Side-chain changes in a minibinder against an actinomycete cupin

The target is a cupin from Actinomycetes, possibly a single domain of the full protein. The site centers on a strand running from target G86 to G93, together with neighboring strands and loops and residues near both ends of the chain.

Target sequence: MLAACPDTEGRGDDWRWSIRRVGNEPWQVHVEADPQHVVADHSVVREPGERDLLREPGEELVVVAVKGQHLVQDASGPWHRWLEPGDVFVVEGEESEHLVLTASGSGEASVIRLRPTGRDPLRWVP

Starting binder, 88 residues: MRRRRFRRLARLAHVAARERLRRFRARGPRVQYILSPRRGLVIIVIEFRDPDGDFVEAVMEVFEDPDGGITVRILEERRRAASEDEDQ

Predicted starting complex, target first:
Amino acid sequence: MLAACPDTEGRGDDWRWSIRRVGNEPWQVHVEADPQHVVADHSVVREPGERDLLREPGEELVVVAVKGQHLVQDASGPWHRWLEPGDVFVVEGEESEHLVLTASGSGEASVIRLRPTGRDPLRWVP
Amino acid sequence: MRRRRFRRLARLAHVAARERLRRFRARGPRVQYILSPRRGLVIIVIEFRDPDGDFVEAVMEVFEDPDGGITVRILEERRRAASEDEDQ
């Protein structure tokens, strides 16, 4: 898809995700990766209620609130983040973690995962 | 124009956060970003262990000044000594 003018994006040398809204259309999500260097996965969550999100070490996990309000929180509970439509939550780190994604009513979220294939960690470029 | 400015803000905020963690020799850093293009707002949460082993969490807001600069506002900072970390 054409991504000449995204509203929000994250990118590195071998990977890119972006979101875009045209007029009153639903938010569009796009993910690109060079499979020699980055393994990318994009799944869509439409079920209401809670869903466990397990992030692997070194993996960048991205949650896009496409429709409706969503809550992202630590499974152990000390923090939470509300996402309105068009908001993006990104988390990365050297240790694994367990998050919970909760949809408030009827909604849709995109869950993107990016993992390096080699020893070099993912790095965003400006 | 707001799209371009926000994309730039988000990328610069991410780069600045990673550079800050490196300068402080953070161990095991975890970084969260909440990107809200509608609000023109980036929230960054960093968690790491400092060289003394203390656990640090900081919550920051990042926005672009009208002149194109970046403003970082620290909303919250918590520090927990390594000895208090027995529940993990």

The binder's first strand pairs with the target strand through backbone hydrogen bonds, and its first helix lies against target T8, W124 and P126. All structures and outcomes here reflect how a structure prediction model sees the interface, and none comes from an experiment. Each mutant is made from, and compared with, the current lead, initially the starting binder. Residues belong to the binder unless marked as the target's.

1. R30→Y, Y33→I and L35→H together rank far worse. In the current lead, these first-strand residues form salt bridges with target D74 and E97 (R30), cover target V90 (Y33) and nestle against target T8, W17 and V88 (L35). The model cannot place the mutant reliably, so lost charge pairing and poorer nonpolar contact are only possible explanations.

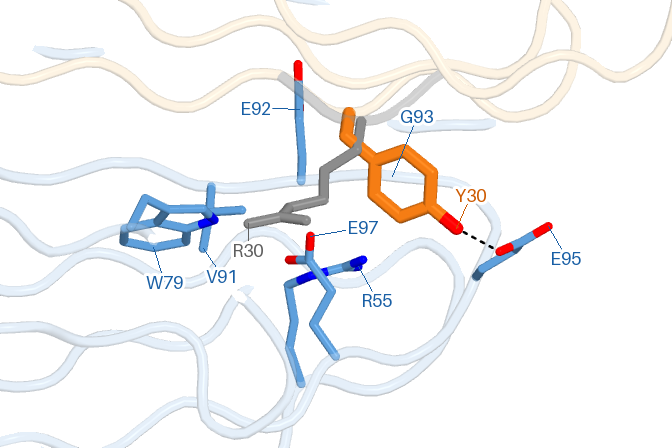
R30→Y, with the old side chain in gray, the new one in orange, and target residues including W79, V91 and E97 in blue. These views use one predicted model apiece and draw its polar contacts as dashes; the text goes by what most predictions agree on, which may be fewer bonds.

2. The predicted effect of R3→H with P37→D is negative. Helix residue R3 gives up a salt bridge to target D7 and a hydrogen bond to the target R21 backbone, leaving histidine against target C5. In the loop, D37 brings a negative charge beside target D7, which may add repulsion.

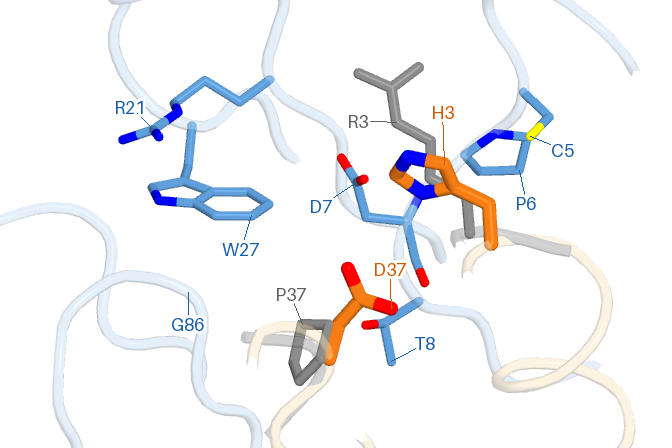
R3→H and P37→D with target C5, D7 and R21.

3. F6→Y with Y33→F leaves the ranking about the same. Position 6 still touches target T8, and F33 keeps both backbone pairing and side-chain contact with target V90. The hydroxyl of Y33 therefore appears dispensable.

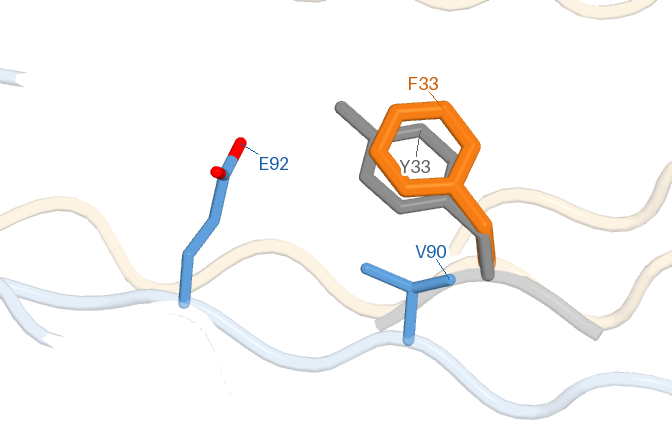
Y33→F beside target V90 and E92.

4. R7→F and R18→I, both in the helix, are expected to hurt. F7 remains against target P6, T8 and E9 but lacks arginine's hydrogen bond to the target P6 backbone. Target E92 loses its salt bridge with R18 and its hydrogen bond with H14, suggesting that nonpolar replacements serve these polar spots poorly.

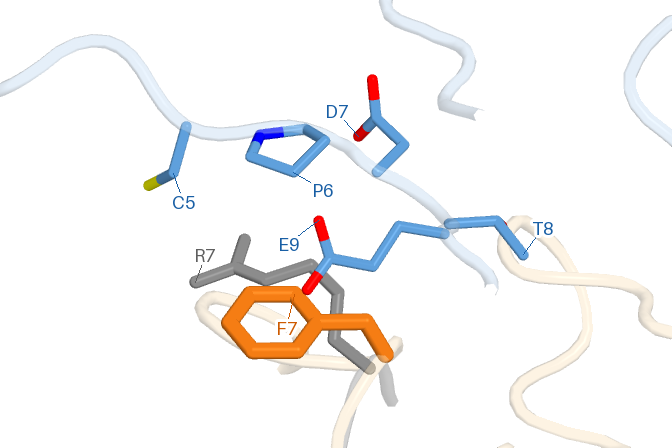
R7→F along target residues C5 to E9.

5. R7→F with P29→G ranks worse. Loop residue G29 trades proline's contact with target E94 for a backbone hydrogen bond, while F7 again forfeits the bond to target P6. The shared phenylalanine is a plausible cause of both declines, although it is never tested alone.

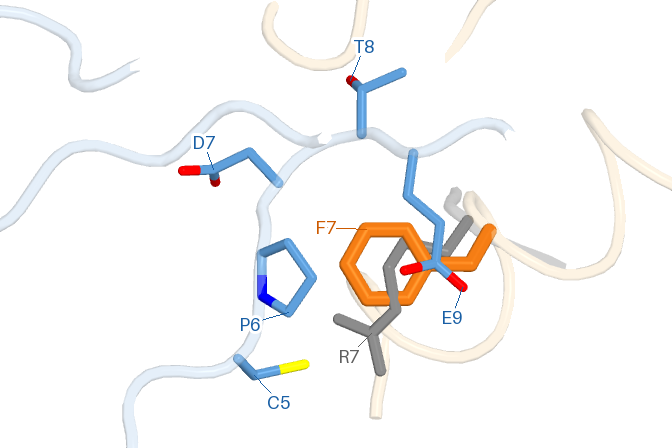
R7→F near target P6, T8 and E9.

6. With V31→H and V45→A, the design is far less likely to bind, by the model, and has no dependable pose. In the current lead, V31 pairs through its backbone with target E92, and V45, on the second strand, only grazes target R81. Losing two strand-favoring valines may unsettle the binder's sheet.

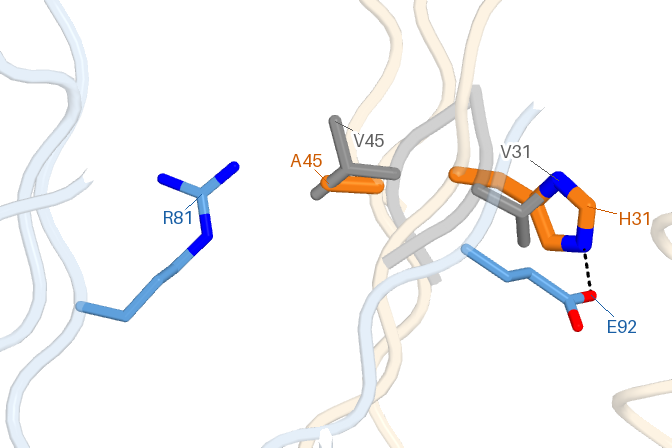
V31→H and V45→A with target R81 and E92.

7. A10→Q, R30→M and R39→H have a roughly neutral predicted effect. Helix residue Q10 gains a hydrogen bond to the target E9 backbone, and M30 rests on target V91. Salt bridges from R30 to target D74 and E97 and from loop residue R39 to target D87 disappear, so either they matter little or the gains offset them.

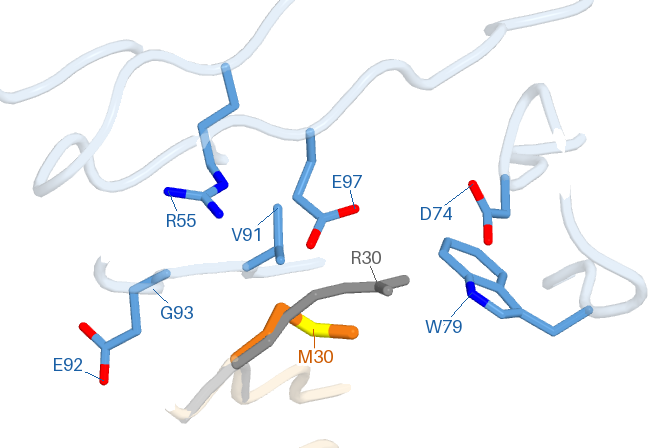
R30→M among target D74, W79, V91 and E97.

8. G28→N with I34→Q ranks better and becomes the current lead. Strand residue Q34 keeps isoleucine's contact with target R81, reaches target L83 and hydrogen-bonds to the target W82 backbone, which a hydrocarbon side chain cannot do. Loop residue N28 only brushes target E94 and E95, making Q34 the likelier contributor, though the changes are not separated.

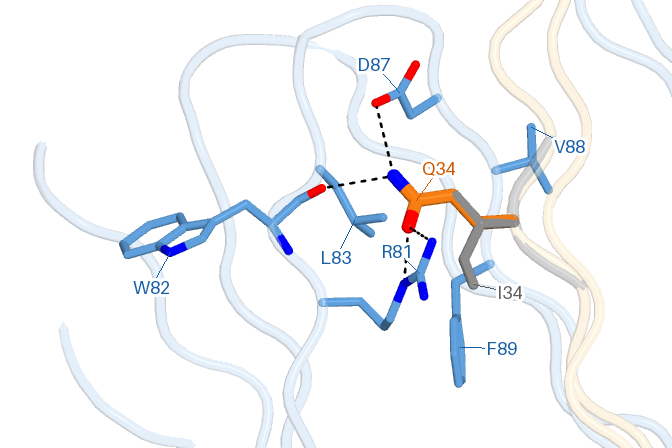
I34→Q beside target R81, W82 and L83.

9. For F6→W, P29→T and L35→D, the predicted effect is strongly negative. D35 loses the backbone pairing with target V88 and leucine's contacts with target T8, W17 and V88. The binder shifts, so that T29 pairs with target E92 instead of E94 and W6 meets target P6. The cost of burying a charge in a nonpolar patch could explain the slip.

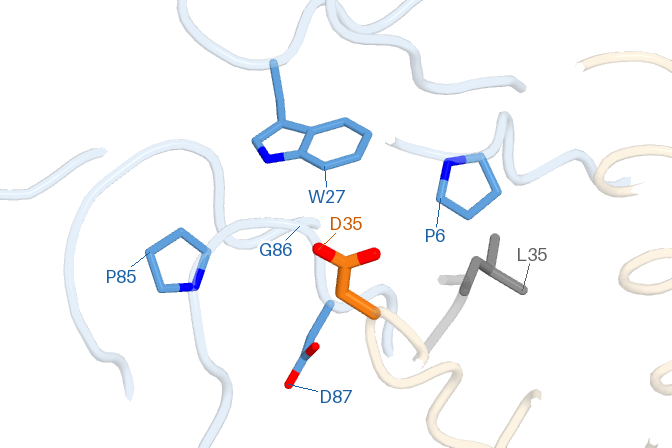
L35→D near target P6 and D87, with the old binder overlaid on the new pose.

10. P29→I, Q32→E and S36→R are expected to help, and all are carried forward. On the strand, E32 forms a salt bridge with target R81, while R36 replaces serine's hydrogen bond to target D87 with a salt bridge and takes over from Q34 in bonding to the target W82 backbone. I29 adds a backbone hydrogen bond to target E94. Better charge matching is a plausible reason, but no change is isolated.

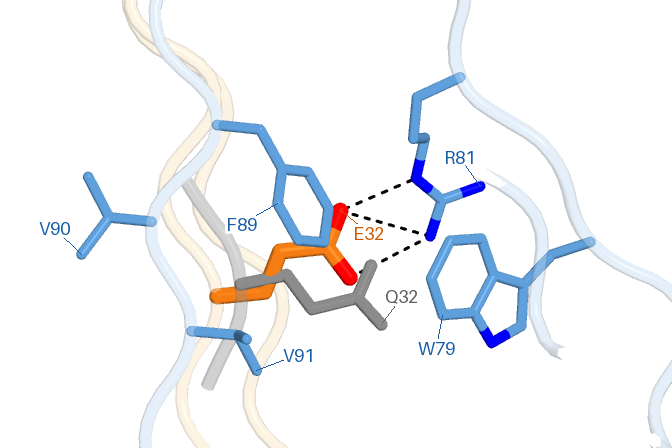
Q32→E with target W79, R81, F89 and V91.

11. Y33→E with L35→Q ranks far worse. The original side chains cover target V90 and W124 (Y33) and target T8, W17 and V88 (L35). No reliable complex emerges for the mutant, probably because polar groups suit this largely hydrophobic surface poorly.

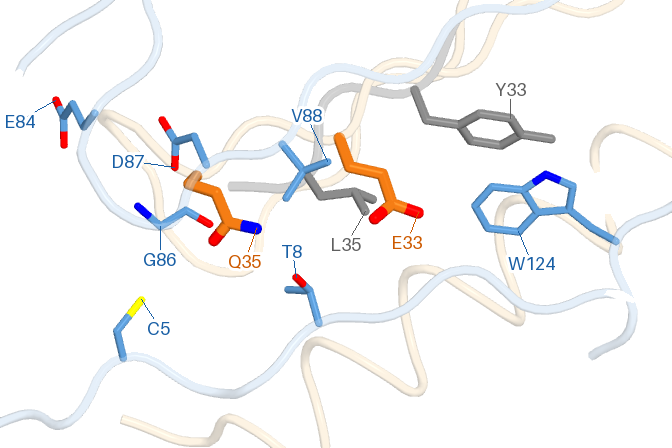
L35→Q and Y33→E near target T8, V88 and W124, with the mutant overlaid on the earlier pose.

12. R18→H, R27→Y and R38→S make little difference to the ranking. H18 hydrogen-bonds to target E92, loop position 27 stays at the fringe of target E94, and S38 has no lasting partner. Removing arginines from near target R123 and R21 might ease repulsion, but no net benefit appears.

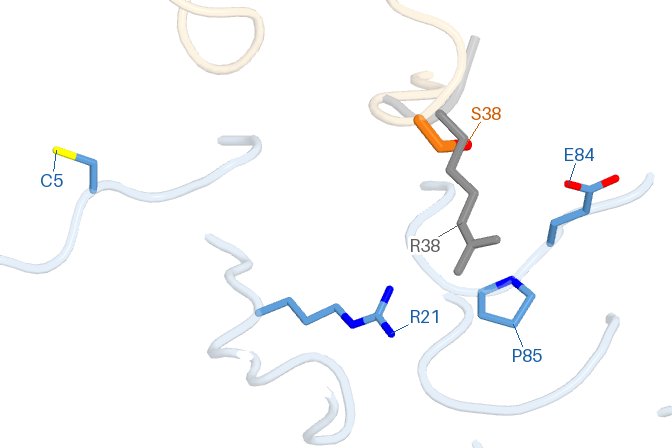
R38→S with target C5, R21, E84 and P85.

13. The mutant carrying H14→R, L35→I and R38→W is about level with the current lead. Helix residue R14 adds a salt bridge to target E92, and W38 lies against target C5 and W27. I35 loses target W17 but retains target T8 and V88, including the backbone pairing, which suggests that another aliphatic residue can serve here.

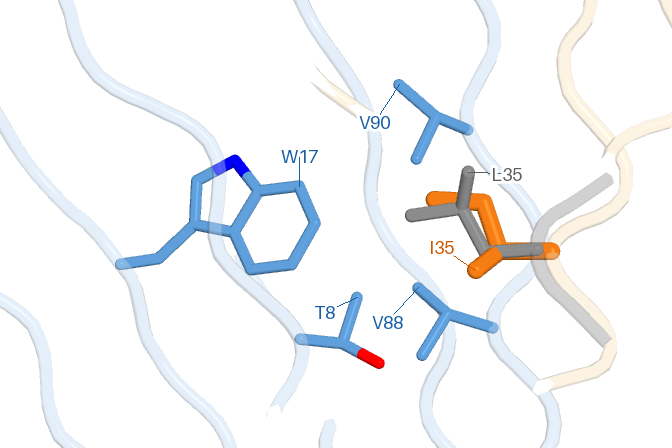
L35→I among target T8, W17, V88 and V90.

14. R3→S with V31→I is expected neither to help nor to hurt. S3 hydrogen-bonds to target D7, which R3 hardly reaches in the current lead. I31, β-branched like valine, preserves the backbone bond to target E92.

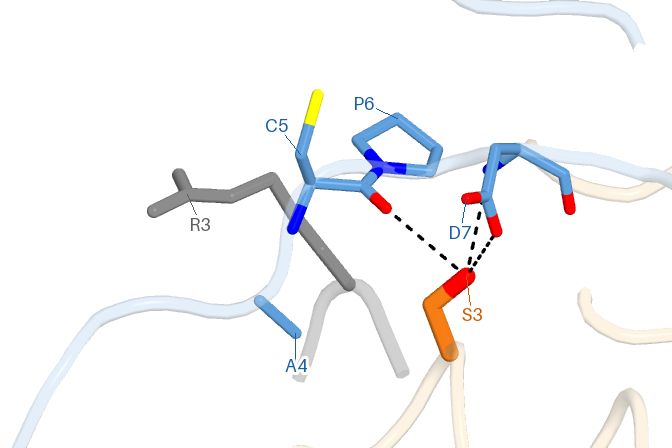
R3→S beside target P6 and D7.

15. V31→I with R39→M ranks about the same. Pairing with target E92 again survives, while M39 gives up the salt bridge to target E84. That loop interaction seems to contribute little.

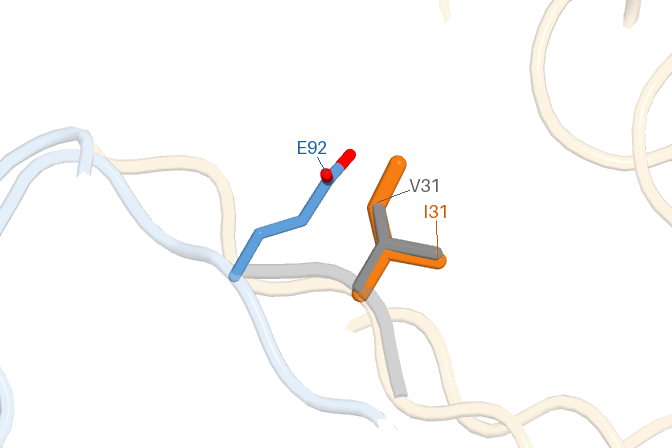
V31→I next to target E92.

16. R3→E, I29→R and E32→R make binding far less likely, by the model. E3 has no persistent contact, and R29 loses the hydrogen bonds to target E94. R32 exchanges the salt bridge with target R81 for others with target D74 and E97, which apparently fail to make up for the combined losses.

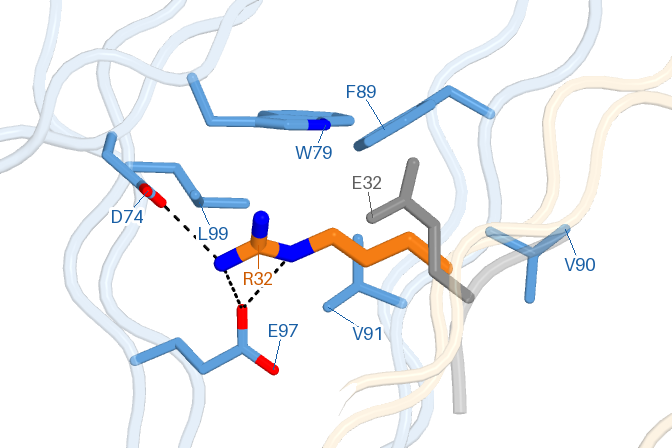
E32→R among target D74, W79, F89 and E97.

17. E32→K with R39→G has a strongly negative predicted effect. K32 pairs with target E97 instead of target R81, G39 loses target E84, and N28 and I29 each drop a hydrogen bond to target E94. Because other replacements of R39 are tolerated, the charge reversal is the likelier cause, although glycine could also loosen the loop.

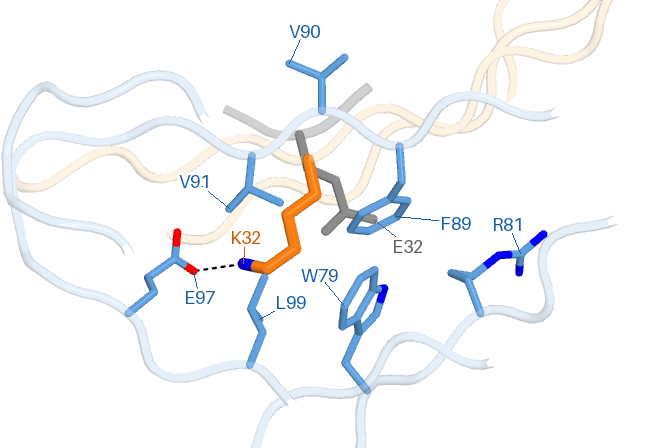
E32→K with target W79, R81, F89 and E97.

18. H14→M with Y33→M ranks better and takes over as the current lead. Both methionines keep their predecessors' contact with target W124, and M33 still pairs with and covers target V90. Elsewhere, R11 gains contact with target E9, and V15 with target V125. Flexible nonpolar chains may let the helix settle closer, but the contacts at the changed positions do not explain the gain.

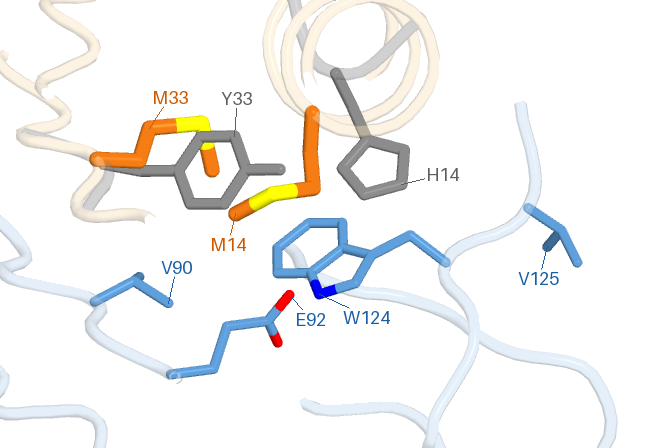
Y33→M and H14→M near target V90, W124 and V125.

19. I29→Q with R38→D leaves the prediction essentially unchanged, and the current lead stays. Q29 reproduces isoleucine's hydrogen bonds to target E94, as expected of bonds made by the main chain. D38 leaves target C5 and R21 and only skims target P85.

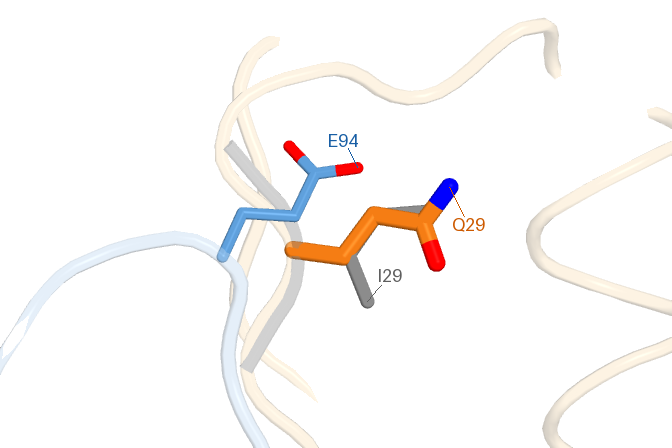
I29→Q beside target E94.

The best design overall is mutant 18, which carries H14→M, G28→N, P29→I, Q32→E, Y33→M, I34→Q and S36→R. It ranks far better than the starting binder, and its interface is predicted with confidence.

Final sequence: MRRRRFRRLARLAMVAARERLRRFRARNIRVEMQLRPRRGLVIIVIEFRDPDGDFVEAVMEVFEDPDGGITVRILEERRRAASEDEDQ

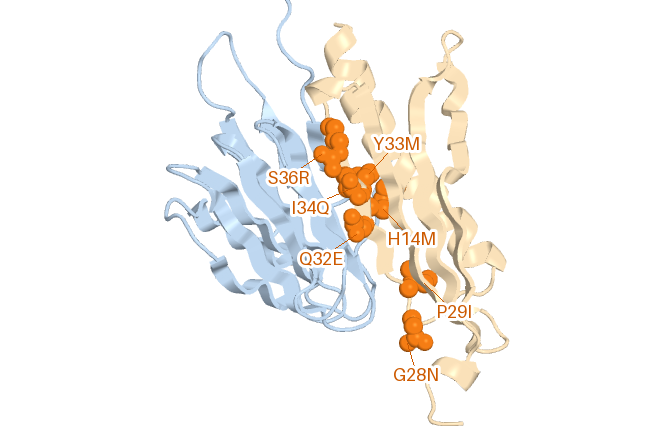
The final complex, with the target in pale blue, the binder in pale orange and side chains that differ from the start as orange spheres.

The predictions favor a binder that extends the target's sheet, with backbone bonds from positions 29, 31, 33 and 35 to target E94, E92, V90 and V88. Side-chain preferences are inferred from combined changes. One face of the strand does best when nonpolar, with valine or isoleucine at 31, methionine or an aromatic residue at 33, and leucine or isoleucine at 35. The other face suits polar partners for the target's charges: glutamate at 32 and glutamine at 34 by target R81, and arginine at 36 for target D87. On the helix, the favored design keeps R7 near target D7 and E9 and sets M14 and V15 against target W124. Loop positions 38 and 39 are comparatively permissive. The predictions argue against polar or charged residues at 35 and a positive charge at 32, and more tentatively against phenylalanine at 7, histidine at 31 and aspartate at 37.